The target is an N-acetyltransferase from Bacteroidota.

Target sequence: MNKEVILNEAEHRFEIQNPEGIAFVEFNLFRNGIVFTHTEVPPALEGNGLAGALAKHVLEYAKAQNWEVLPLCPYIKGYIDRHDEYKSISSLHREK

Starting nanobody (VHH), numbered sequentially along the chain: QVQLQESGGGLVQAGGSLRLSCAASGRTDSIFAMGWFRQAPGKEREFVATIFWESGITYYTDSVKGRFTISRDNAKNTVYLQMNSLKPDDTAVYYCAAFAAYDDDDSGHPLVVYWGQGTQVTVSS

Here is the predicted structure of the unmutated complex.
């Protein structure tokens, strides 16, 4: 099973591609920030840690770009809830 | 800089409908999306729906897909949430959110979320 995360700029998503389907995180970019809108893992790929691998990858990518993150996607938001190291770059974890 | 005014909450029987409204005022030129979150007692605030201002593209959390519709009126800087087929599990305080992007670095936060005061939605069985 392939677990490599690639950036698909044309589709605005980070992907893990396998013959059984594509696991992905969709996003929208702004000059100094990224909005994560949807995470999907095909049923055939569930149970292999792909959503967590995607979450870690996209958050490390945002850190490397010095971007703020708006995690509208429940999976990415939940990942940040459990991983304090990303809370400082999240607009939903810094507010109020 | 941005003020949000929600309305439309209330008490409704299961299976019923409500429409929430949220009007943005102030410095609205930097808003790129608006949306709704909700918070039930004892739970964390969760994403419900968002609409991107320019493109009109929408996103929904899975539990509301097919039942809730987010829309906008750009002339009034207002977003709406039409809630159909309401369930007791939808009971929560619903918060309007506006998402703004700024060019300058004076705050160190180019991406800002503004929150409304919240409106209570109660769905009785």
């Amino acid at each position: 099973m392939n677990k490599e995360v690639i950036l698909n700029e044309a589709e605005h998503r980070f992907e893990i591609q396998n013959p059984e389907g594509i696991a992905f995180v969709e996003f929208n970019l702004f000059r100094n920030g990224i909005v994560f809108t949807h995470t999907e893992v095909p049923p055939a790929l569930e149970g292999n840690g792909l959503a967590g691998a995607l979450a870690k990858h996209v958050l490390e990518y945002a850190k490397a770009q010095n971007w703020e993150v708006l995690p509208l996607c429940p999976y990415i938001k939940g990942y940040i809830d459990r991983h304090d190291e990303y809370k400082s770059i999240s607009s939903l974890h810094r507010e109020k | 800089q941005v003020q949000l005014q929600e309305s439309g909450g209330g008490l409704v029987q299961a299976g019923g409908s409500l429409r929430l409204s949220c009007a943005a005022s102030g410095r609205t030129d930097s808003i790129f999306a608006m949306g709704w979150f909700r918070q039930a007692p004892g739970k964390e605030r969760e994403f419900v729906a968002t609409i991107f201002w320019e493109s009109g593209i929408t996103y929904y959390t899975d539990s509301v897909k097919g039942r809730f519709t987010i829309s906008r009126d750009n002339a009034k800087n207002t977003v709406y949430l039409q809630m159909n087929s309401l369930k007791p599990d939808d009971t929560a305080v619903y918060y309007c959110a506006a998402f703004a992007a700024y060019d300058d670095d004076d705050s160190g936060h180019p991406l800002v979320v503004y929150w409304g005061q919240g409106t209570q939605v109660t769905v009785s069985s």

All structures and binding effects described here are predicted by computation, and none has been measured.

## Round 1: Tyr59→Phe

The predicted verdict on Tyr59→Phe is detrimental. In the starting design, Tyr59 of CDR2 rests against target Thr37. Removing its hydroxyl leaves the complex without a reliable pose, a result the original contact does not explain. The starting design remains the incumbent.

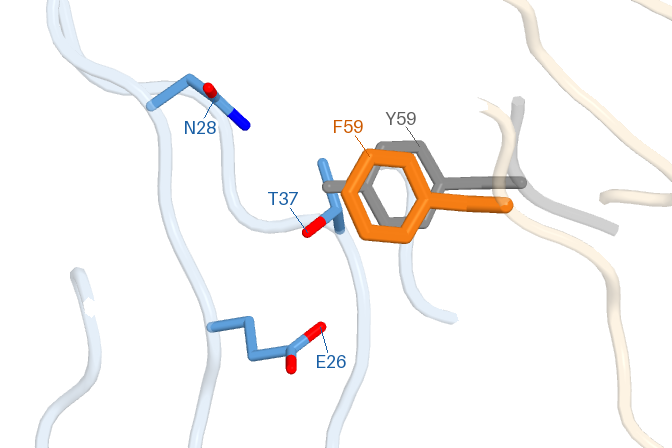
Tyr59→Phe beside target Glu26, Asn28 and Thr37, with the old side chain in gray, the new one in orange and target residues in blue. Throughout, dashed lines are the polar contacts of just the one model drawn; the discussion ignores those that don't recur across predictions.

## Round 2: Tyr59→Phe/Phe99→Leu

Tyr59→Phe/Phe99→Leu is predicted to favor complex formation and becomes the incumbent. Phe59 keeps the contact with target Thr37, while Leu99 in CDR3 takes over the aromatic ring's contacts with target Leu70 and Leu72. Binder Leu111 gains a backbone hydrogen bond to target Ser91. Since Phe59 alone is unfavorable, the gain points to Leu99, whose smaller side chain may let the surfaces settle together.

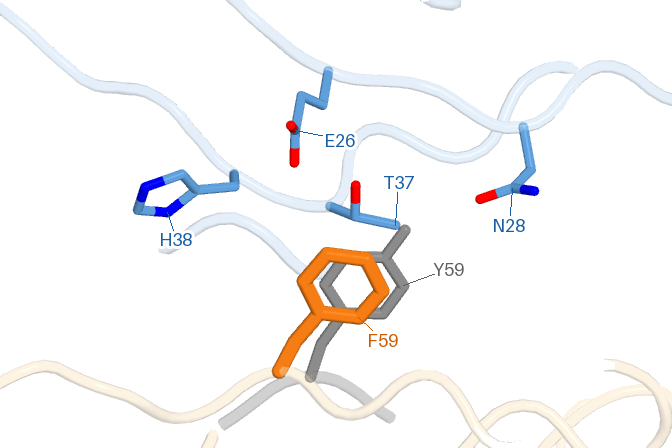
Tyr59→Phe near target Glu26, Asn28, Thr37 and His38.

## Round 3: Val112→Glu

Predicted affinity for Val112→Glu is severely compromised. Val112 in CDR3 has no persistent target contact, yet with glutamate no dependable pose emerges. Direct contacts offer no explanation, although the added charge might disturb the loop.

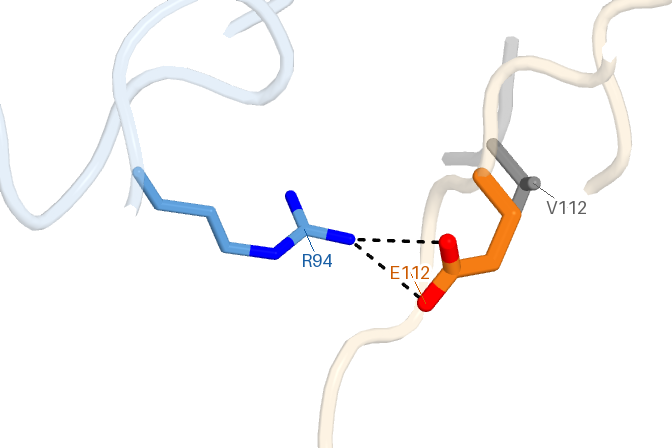
Val112→Glu beside target Arg94.

## Round 4: Phe59→Ser

The Phe59→Ser variant is computed to be detrimental. Serine still touches target Thr37 and adds a hydrogen bond to it, but the pose shifts. Binder Leu99 leaves target Leu72, and binder His109 loses its hydrogen bond to target Glu68. The new polar contact apparently cannot make up for the ring.

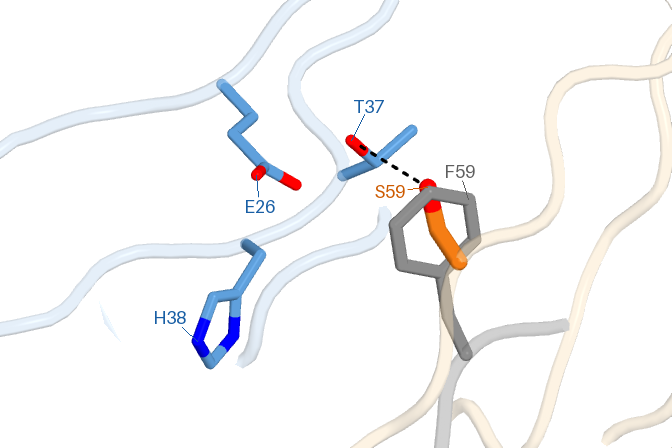
Phe59→Ser with target Glu26, Thr37 and His38.

## Round 5: Phe52→Gln/Asp104→Gln

Phe52→Gln/Asp104→Gln is expected to strongly disfavor complex formation. Phe52 in CDR2 lies against target Asn28 and Thr37, which glutamine only grazes. In CDR3, position 104 trades a marginal contact with target Asn32 for one with Arg31. Lost aromatic packing is a plausible cause, but neither replacement is tested alone.

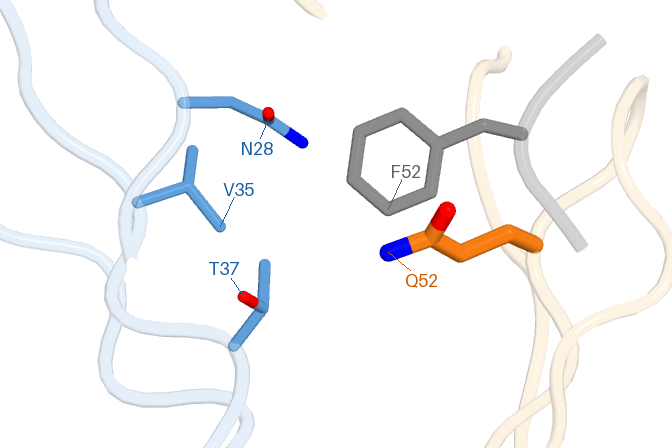
Phe52→Gln facing target Asn28, Val35 and Thr37.

## Round 6: His109→Tyr/Leu111→Lys

Modelled affinity for His109→Tyr/Leu111→Lys is greatly reduced. In the incumbent's CDR3, His109 hydrogen-bonds to target Glu68 and Arg94. Leu111 nestles against target Phe30, Gly33 and Glu68, with backbone hydrogen bonds to Glu68 and Ser91. The variant has no credible pose, perhaps because of the larger ring, the charge at a site suited to leucine, or both.

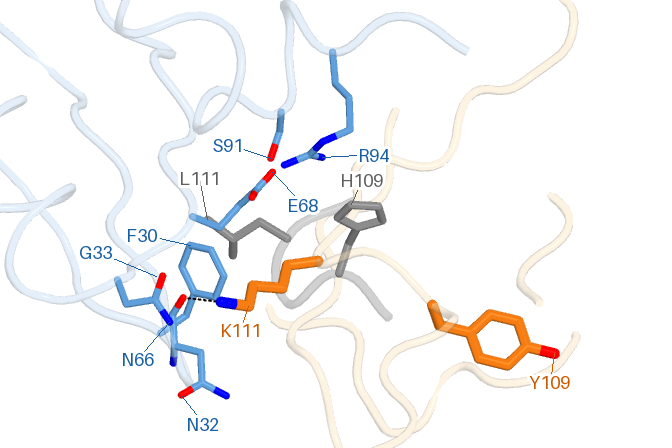
His109→Tyr/Leu111→Lys among target Phe30, Gly33, Glu68, Ser91 and Arg94.

## Round 7: Leu111→Lys/Val113→Leu

For Leu111→Lys/Val113→Leu, the computed verdict is strongly detrimental. Val113 in CDR3 touches target Leu70, close to the site that binder Leu111 fills. With both replaced, the binder cannot be placed reliably. Lys111 is common to this round and the previous one, which suggests, without proving, that target Glu68 cannot offset the cost of burying its charge.

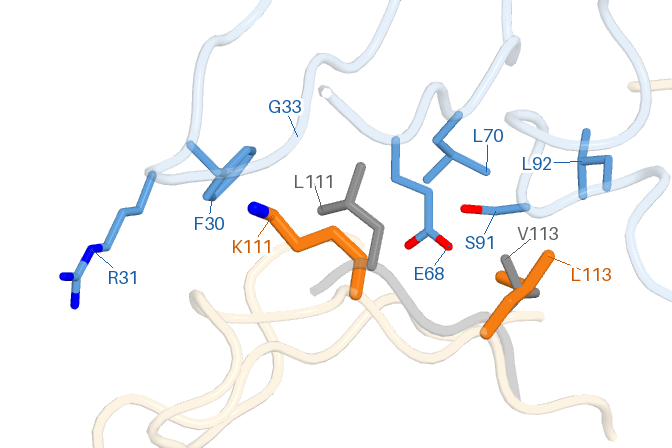
Leu111→Lys/Val113→Leu laid onto the earlier design's pose, near target Phe30, Glu68, Leu70 and Leu92.

## Round 8: Phe59→Pro

Phe59→Pro is predicted to disfavor complex formation. Proline preserves contact with target Thr37, but as with serine, binder Leu99 parts from target Leu72 and binder His109 loses its bond to target Glu68. A small residue here seems to alter how distant parts of the binder sit.

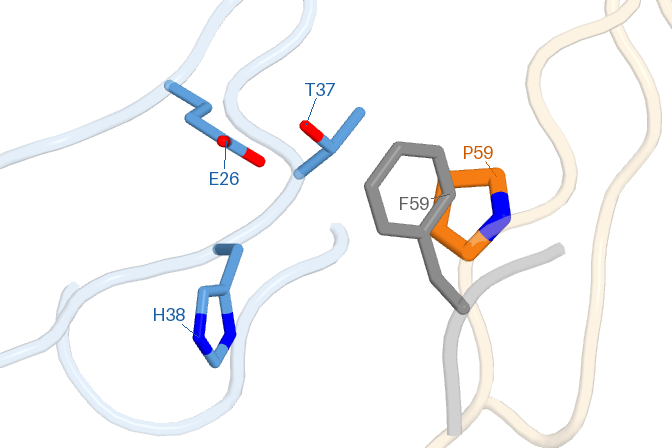
Phe59→Pro beside target Glu26, Thr37 and His38.

## Round 9: Phe32→Tyr/Leu111→Phe

Expected affinity for Phe32→Tyr/Leu111→Phe is badly compromised. Position 32 in CDR1 keeps target Phe30 but exchanges Val35 for Arg31. Binder Phe111 loses leucine's contact with target Phe30, and its backbone bonding moves from target Glu68 and Ser91 to Arg94. Added bulk may crowd this region, though the two effects cannot be separated.

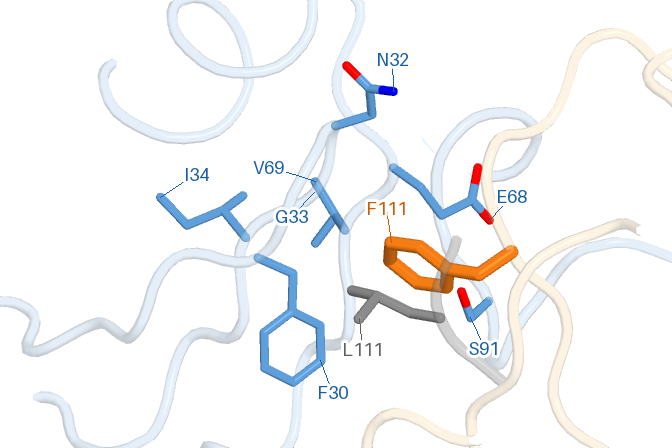
Leu111→Phe among target Phe30, Gly33, Glu68 and Ser91.

## Round 10: Phe32→Met/His109→Gln

The prediction for Phe32→Met/His109→Gln is strongly detrimental. Flexible side chains replace both the ring lying on target Phe30 and Val35 and the imidazole bonded to target Glu68 and Arg94. No well-defined complex results, and either replacement could be responsible.

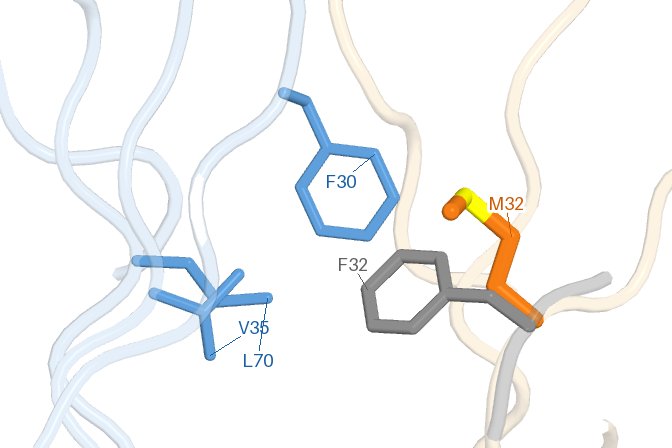
Phe32→Met laid onto the earlier design's pose, near target Phe30, Val35 and Leu70.

## Round 11: His109→Thr

His109→Thr is computed to disfavor complex formation sharply. Histidine reaches target Glu68 and Arg94, whereas the threonine variant has no trustworthy pose. Threonine can also form hydrogen bonds, but it is short and branches next to the backbone, so it may lack the reach or shape this site needs.

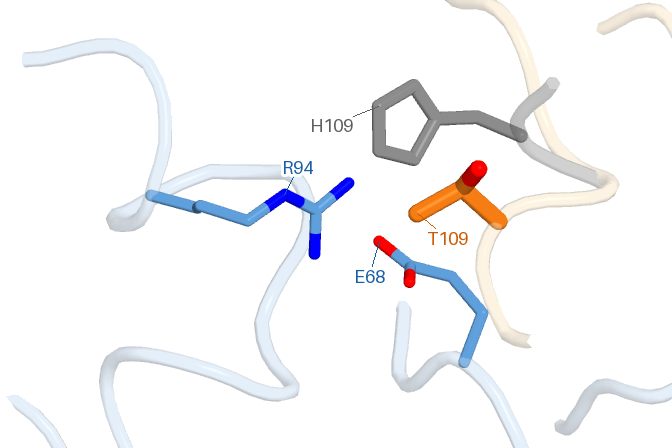
His109→Thr with target Glu68 and Arg94.

## Round 12: Thr50→Ile

Predicted affinity for Thr50→Ile is compromised. Thr50 in CDR2 only brushes target Leu72, and isoleucine makes this a full hydrophobic contact. However, binder Leu99 loses that same leucine, and binder Phe52 loses target Thr37. The local gain appears to displace existing packing.

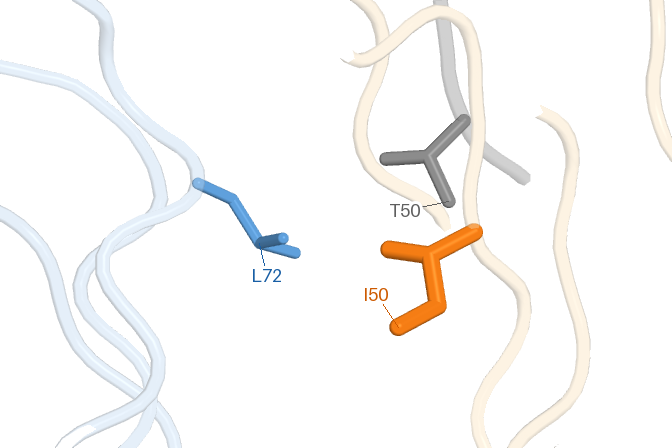
Thr50→Ile beside target Leu72.

## Round 13: Phe32→Asn

The computed verdict on Phe32→Asn is beneficial, making this variant the incumbent. Asparagine retains contact with target Phe30 but gives up Val35, and the pose shifts. Binder Phe52 moves from target Asn28 and Thr37 onto Phe30 and Val35, while binder Phe59 gains target Asn28. Removing one ring may free this hydrophobic patch for another.

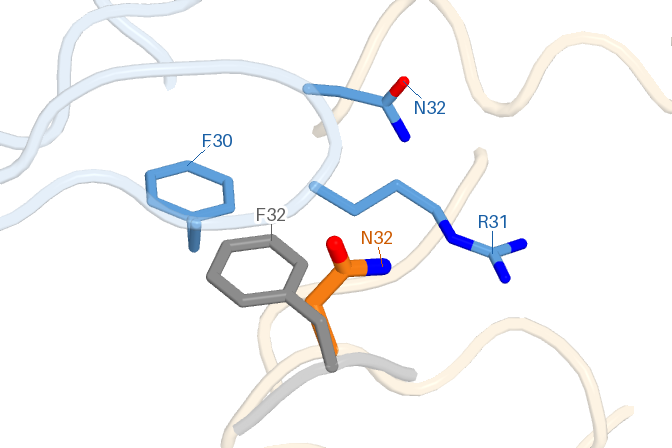
Phe32→Asn near target Phe30, Arg31 and Asn32, with the old binder laid onto the new pose.

## Round 14: His109→Leu

His109→Leu is expected to favor complex formation and is carried forward. In the shifted pose, histidine lies against target Asn32 and Glu68 and hydrogen-bonds to the latter. Leucine keeps both packing contacts without the bond. Fit therefore seems to matter more than polarity here. Leucine also reaches farther than threonine, although that residue was tried before the pose changed.

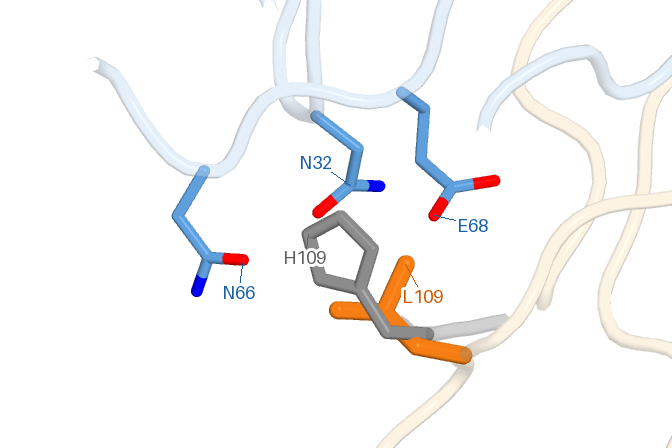
His109→Leu beside target Asn32, Asn66 and Glu68.

## Round 15: Leu99→Phe/Val112→Gln

Computed affinity for Leu99→Phe/Val112→Gln is severely compromised. Binder Leu99 now touches target Phe30, and binder Val112 lies along target Arg94 and Lys96. The variant yields no convincing pose. This agrees with the earlier preferences for leucine and valine at these positions but isolates neither.

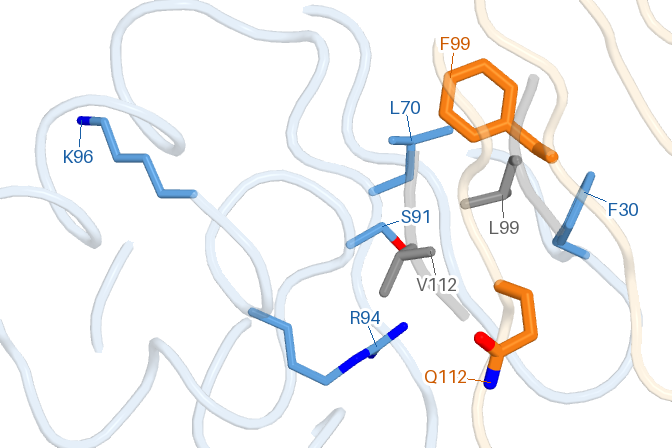
Leu99→Phe/Val112→Gln with target Phe30, Leu70, Arg94 and Lys96.

## Round 16: Pro110→Asp

The Pro110→Asp variant is predicted to be highly detrimental. Pro110 in CDR3 leans against target Arg94. Aspartate could in principle form a salt bridge there, yet no reliable arrangement is found. Proline's restraint on the loop backbone may be worth more than a complementary charge.

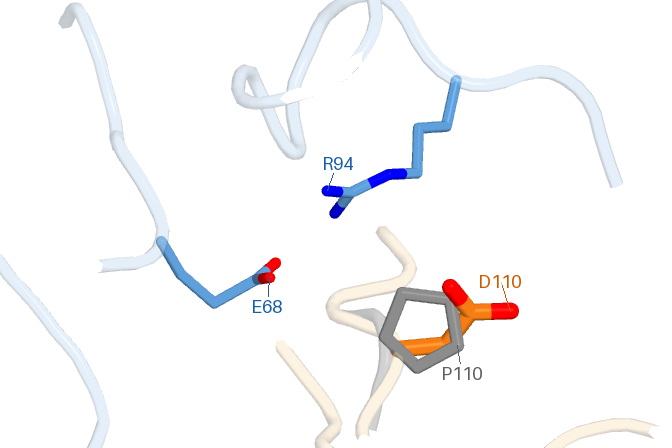
Pro110→Asp laid onto the earlier design's pose, near target Glu68 and Arg94.

## Round 17: Asn32→Val

Asn32→Val is modelled as strongly disfavoring complex formation. In the incumbent, binder Asn32 touches target Phe30 and hydrogen-bonds to the target's own Asn32. Valine has no polar side-chain group, and the variant's placement is uncertain. Asparagine's advantage over phenylalanine thus probably involves its amide or shape as well as its smaller size.

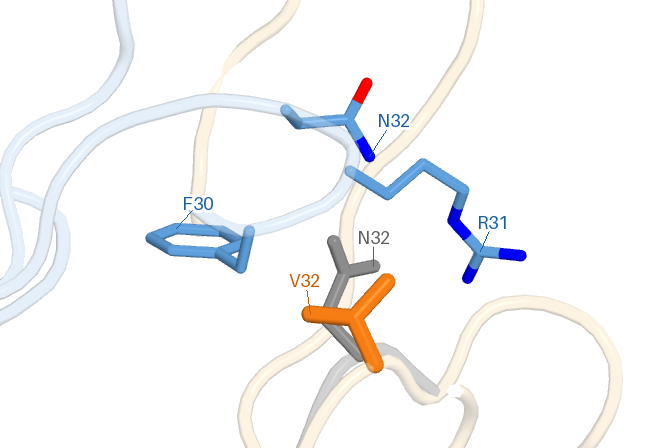
Asn32→Val laid onto the earlier design's pose, beside target Phe30, Arg31 and Asn32.

## Round 18: Phe59→Ser

Predicted affinity for Phe59→Ser, now made in the current incumbent, is greatly reduced. The ring spans target Asn28, Val35 and Thr37, and with serine no dependable pose remains. The penalty is larger than in round 4, plausibly because the ring now covers more of the target.

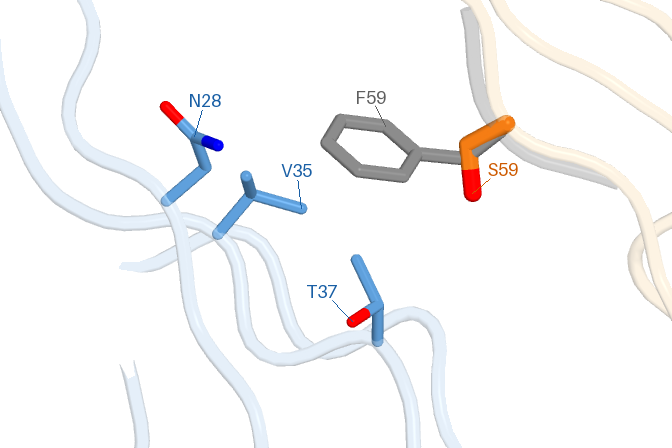
Phe59→Ser laid onto the earlier design's pose, facing target Asn28, Val35 and Thr37.

## Round 19: Leu111→Ile

For Leu111→Ile, the predicted verdict is strongly detrimental. Isoleucine still meets target Phe30 and Glu68 and adds Gly33, but the backbone hydrogen bonds to target Glu68 and Arg94 disappear. The pose shifts, and the bond between binder Asn32 and target Asn32 is lost. Moving the branch closer to the main chain apparently preserves packing at the expense of backbone alignment.

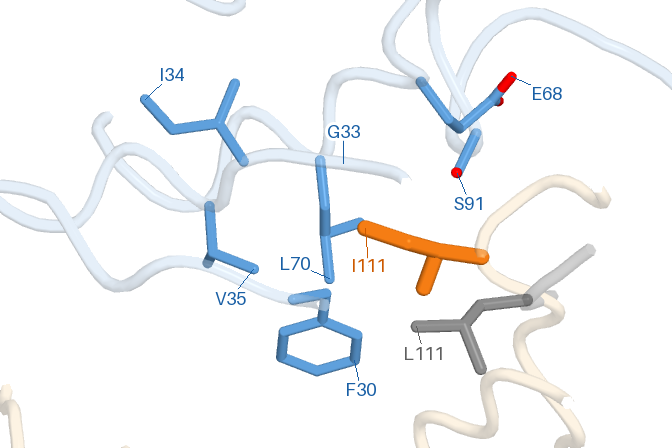
Leu111→Ile near target Phe30, Gly33 and Glu68, with the old binder laid onto the new pose.

## What the target wants

The best design is the incumbent from round 14, carrying Phe32→Asn/Tyr59→Phe/Phe99→Leu/His109→Leu. It is predicted to bind far better than the start, and its interface is modelled with confidence.

Final sequence: QVQLQESGGGLVQAGGSLRLSCAASGRTDSINAMGWFRQAPGKEREFVATIFWESGITFYTDSVKGRFTISRDNAKNTVYLQMNSLKPDDTAVYYCAALAAYDDDDSGLPLVVYWGQGTQVTVSS

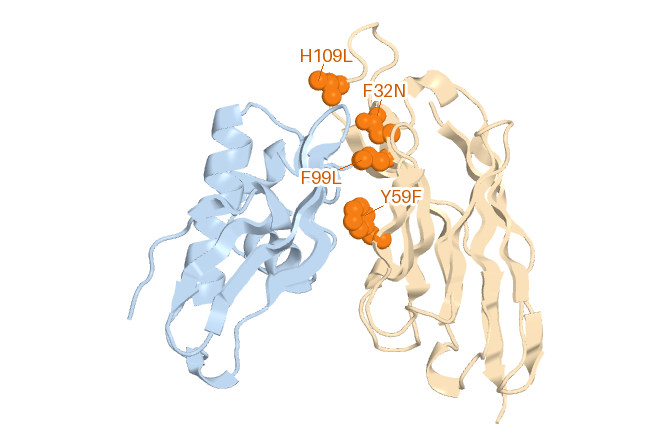
The final complex, with the target in pale blue, the binder in pale orange and side chains that differ from the start as orange spheres.

The predictions favor covering the target's strand surface at Asn28, Phe30, Val35 and Thr37 with aromatic rings at binder positions 52 and 59. Around target Phe30, they prefer smaller partners alongside those rings: asparagine at binder position 32 and leucine at 99.

In CDR3, they favor the nonpolar run of Leu109, Pro110, Leu111 and Val112, even though it meets target Glu68, Arg94 and Lys96, whose charged side chains also offer aliphatic surface. Binder Leu111 appears especially sensitive to shape, combining packing with backbone hydrogen bonds. In the framework, Phe37 and Trp115 cover target Leu92 and Phe47 covers target Leu72, although no round tests these contacts.

The predictions argue against small residues at binder position 59, isoleucine at 50, acidic residues at 110 or 112, and probably lysine at 111. They also disfavor the β-branched replacements tried at 32, 109 and 111. Throughout, a new contact is best weighed against the packing and backbone bonds it displaces.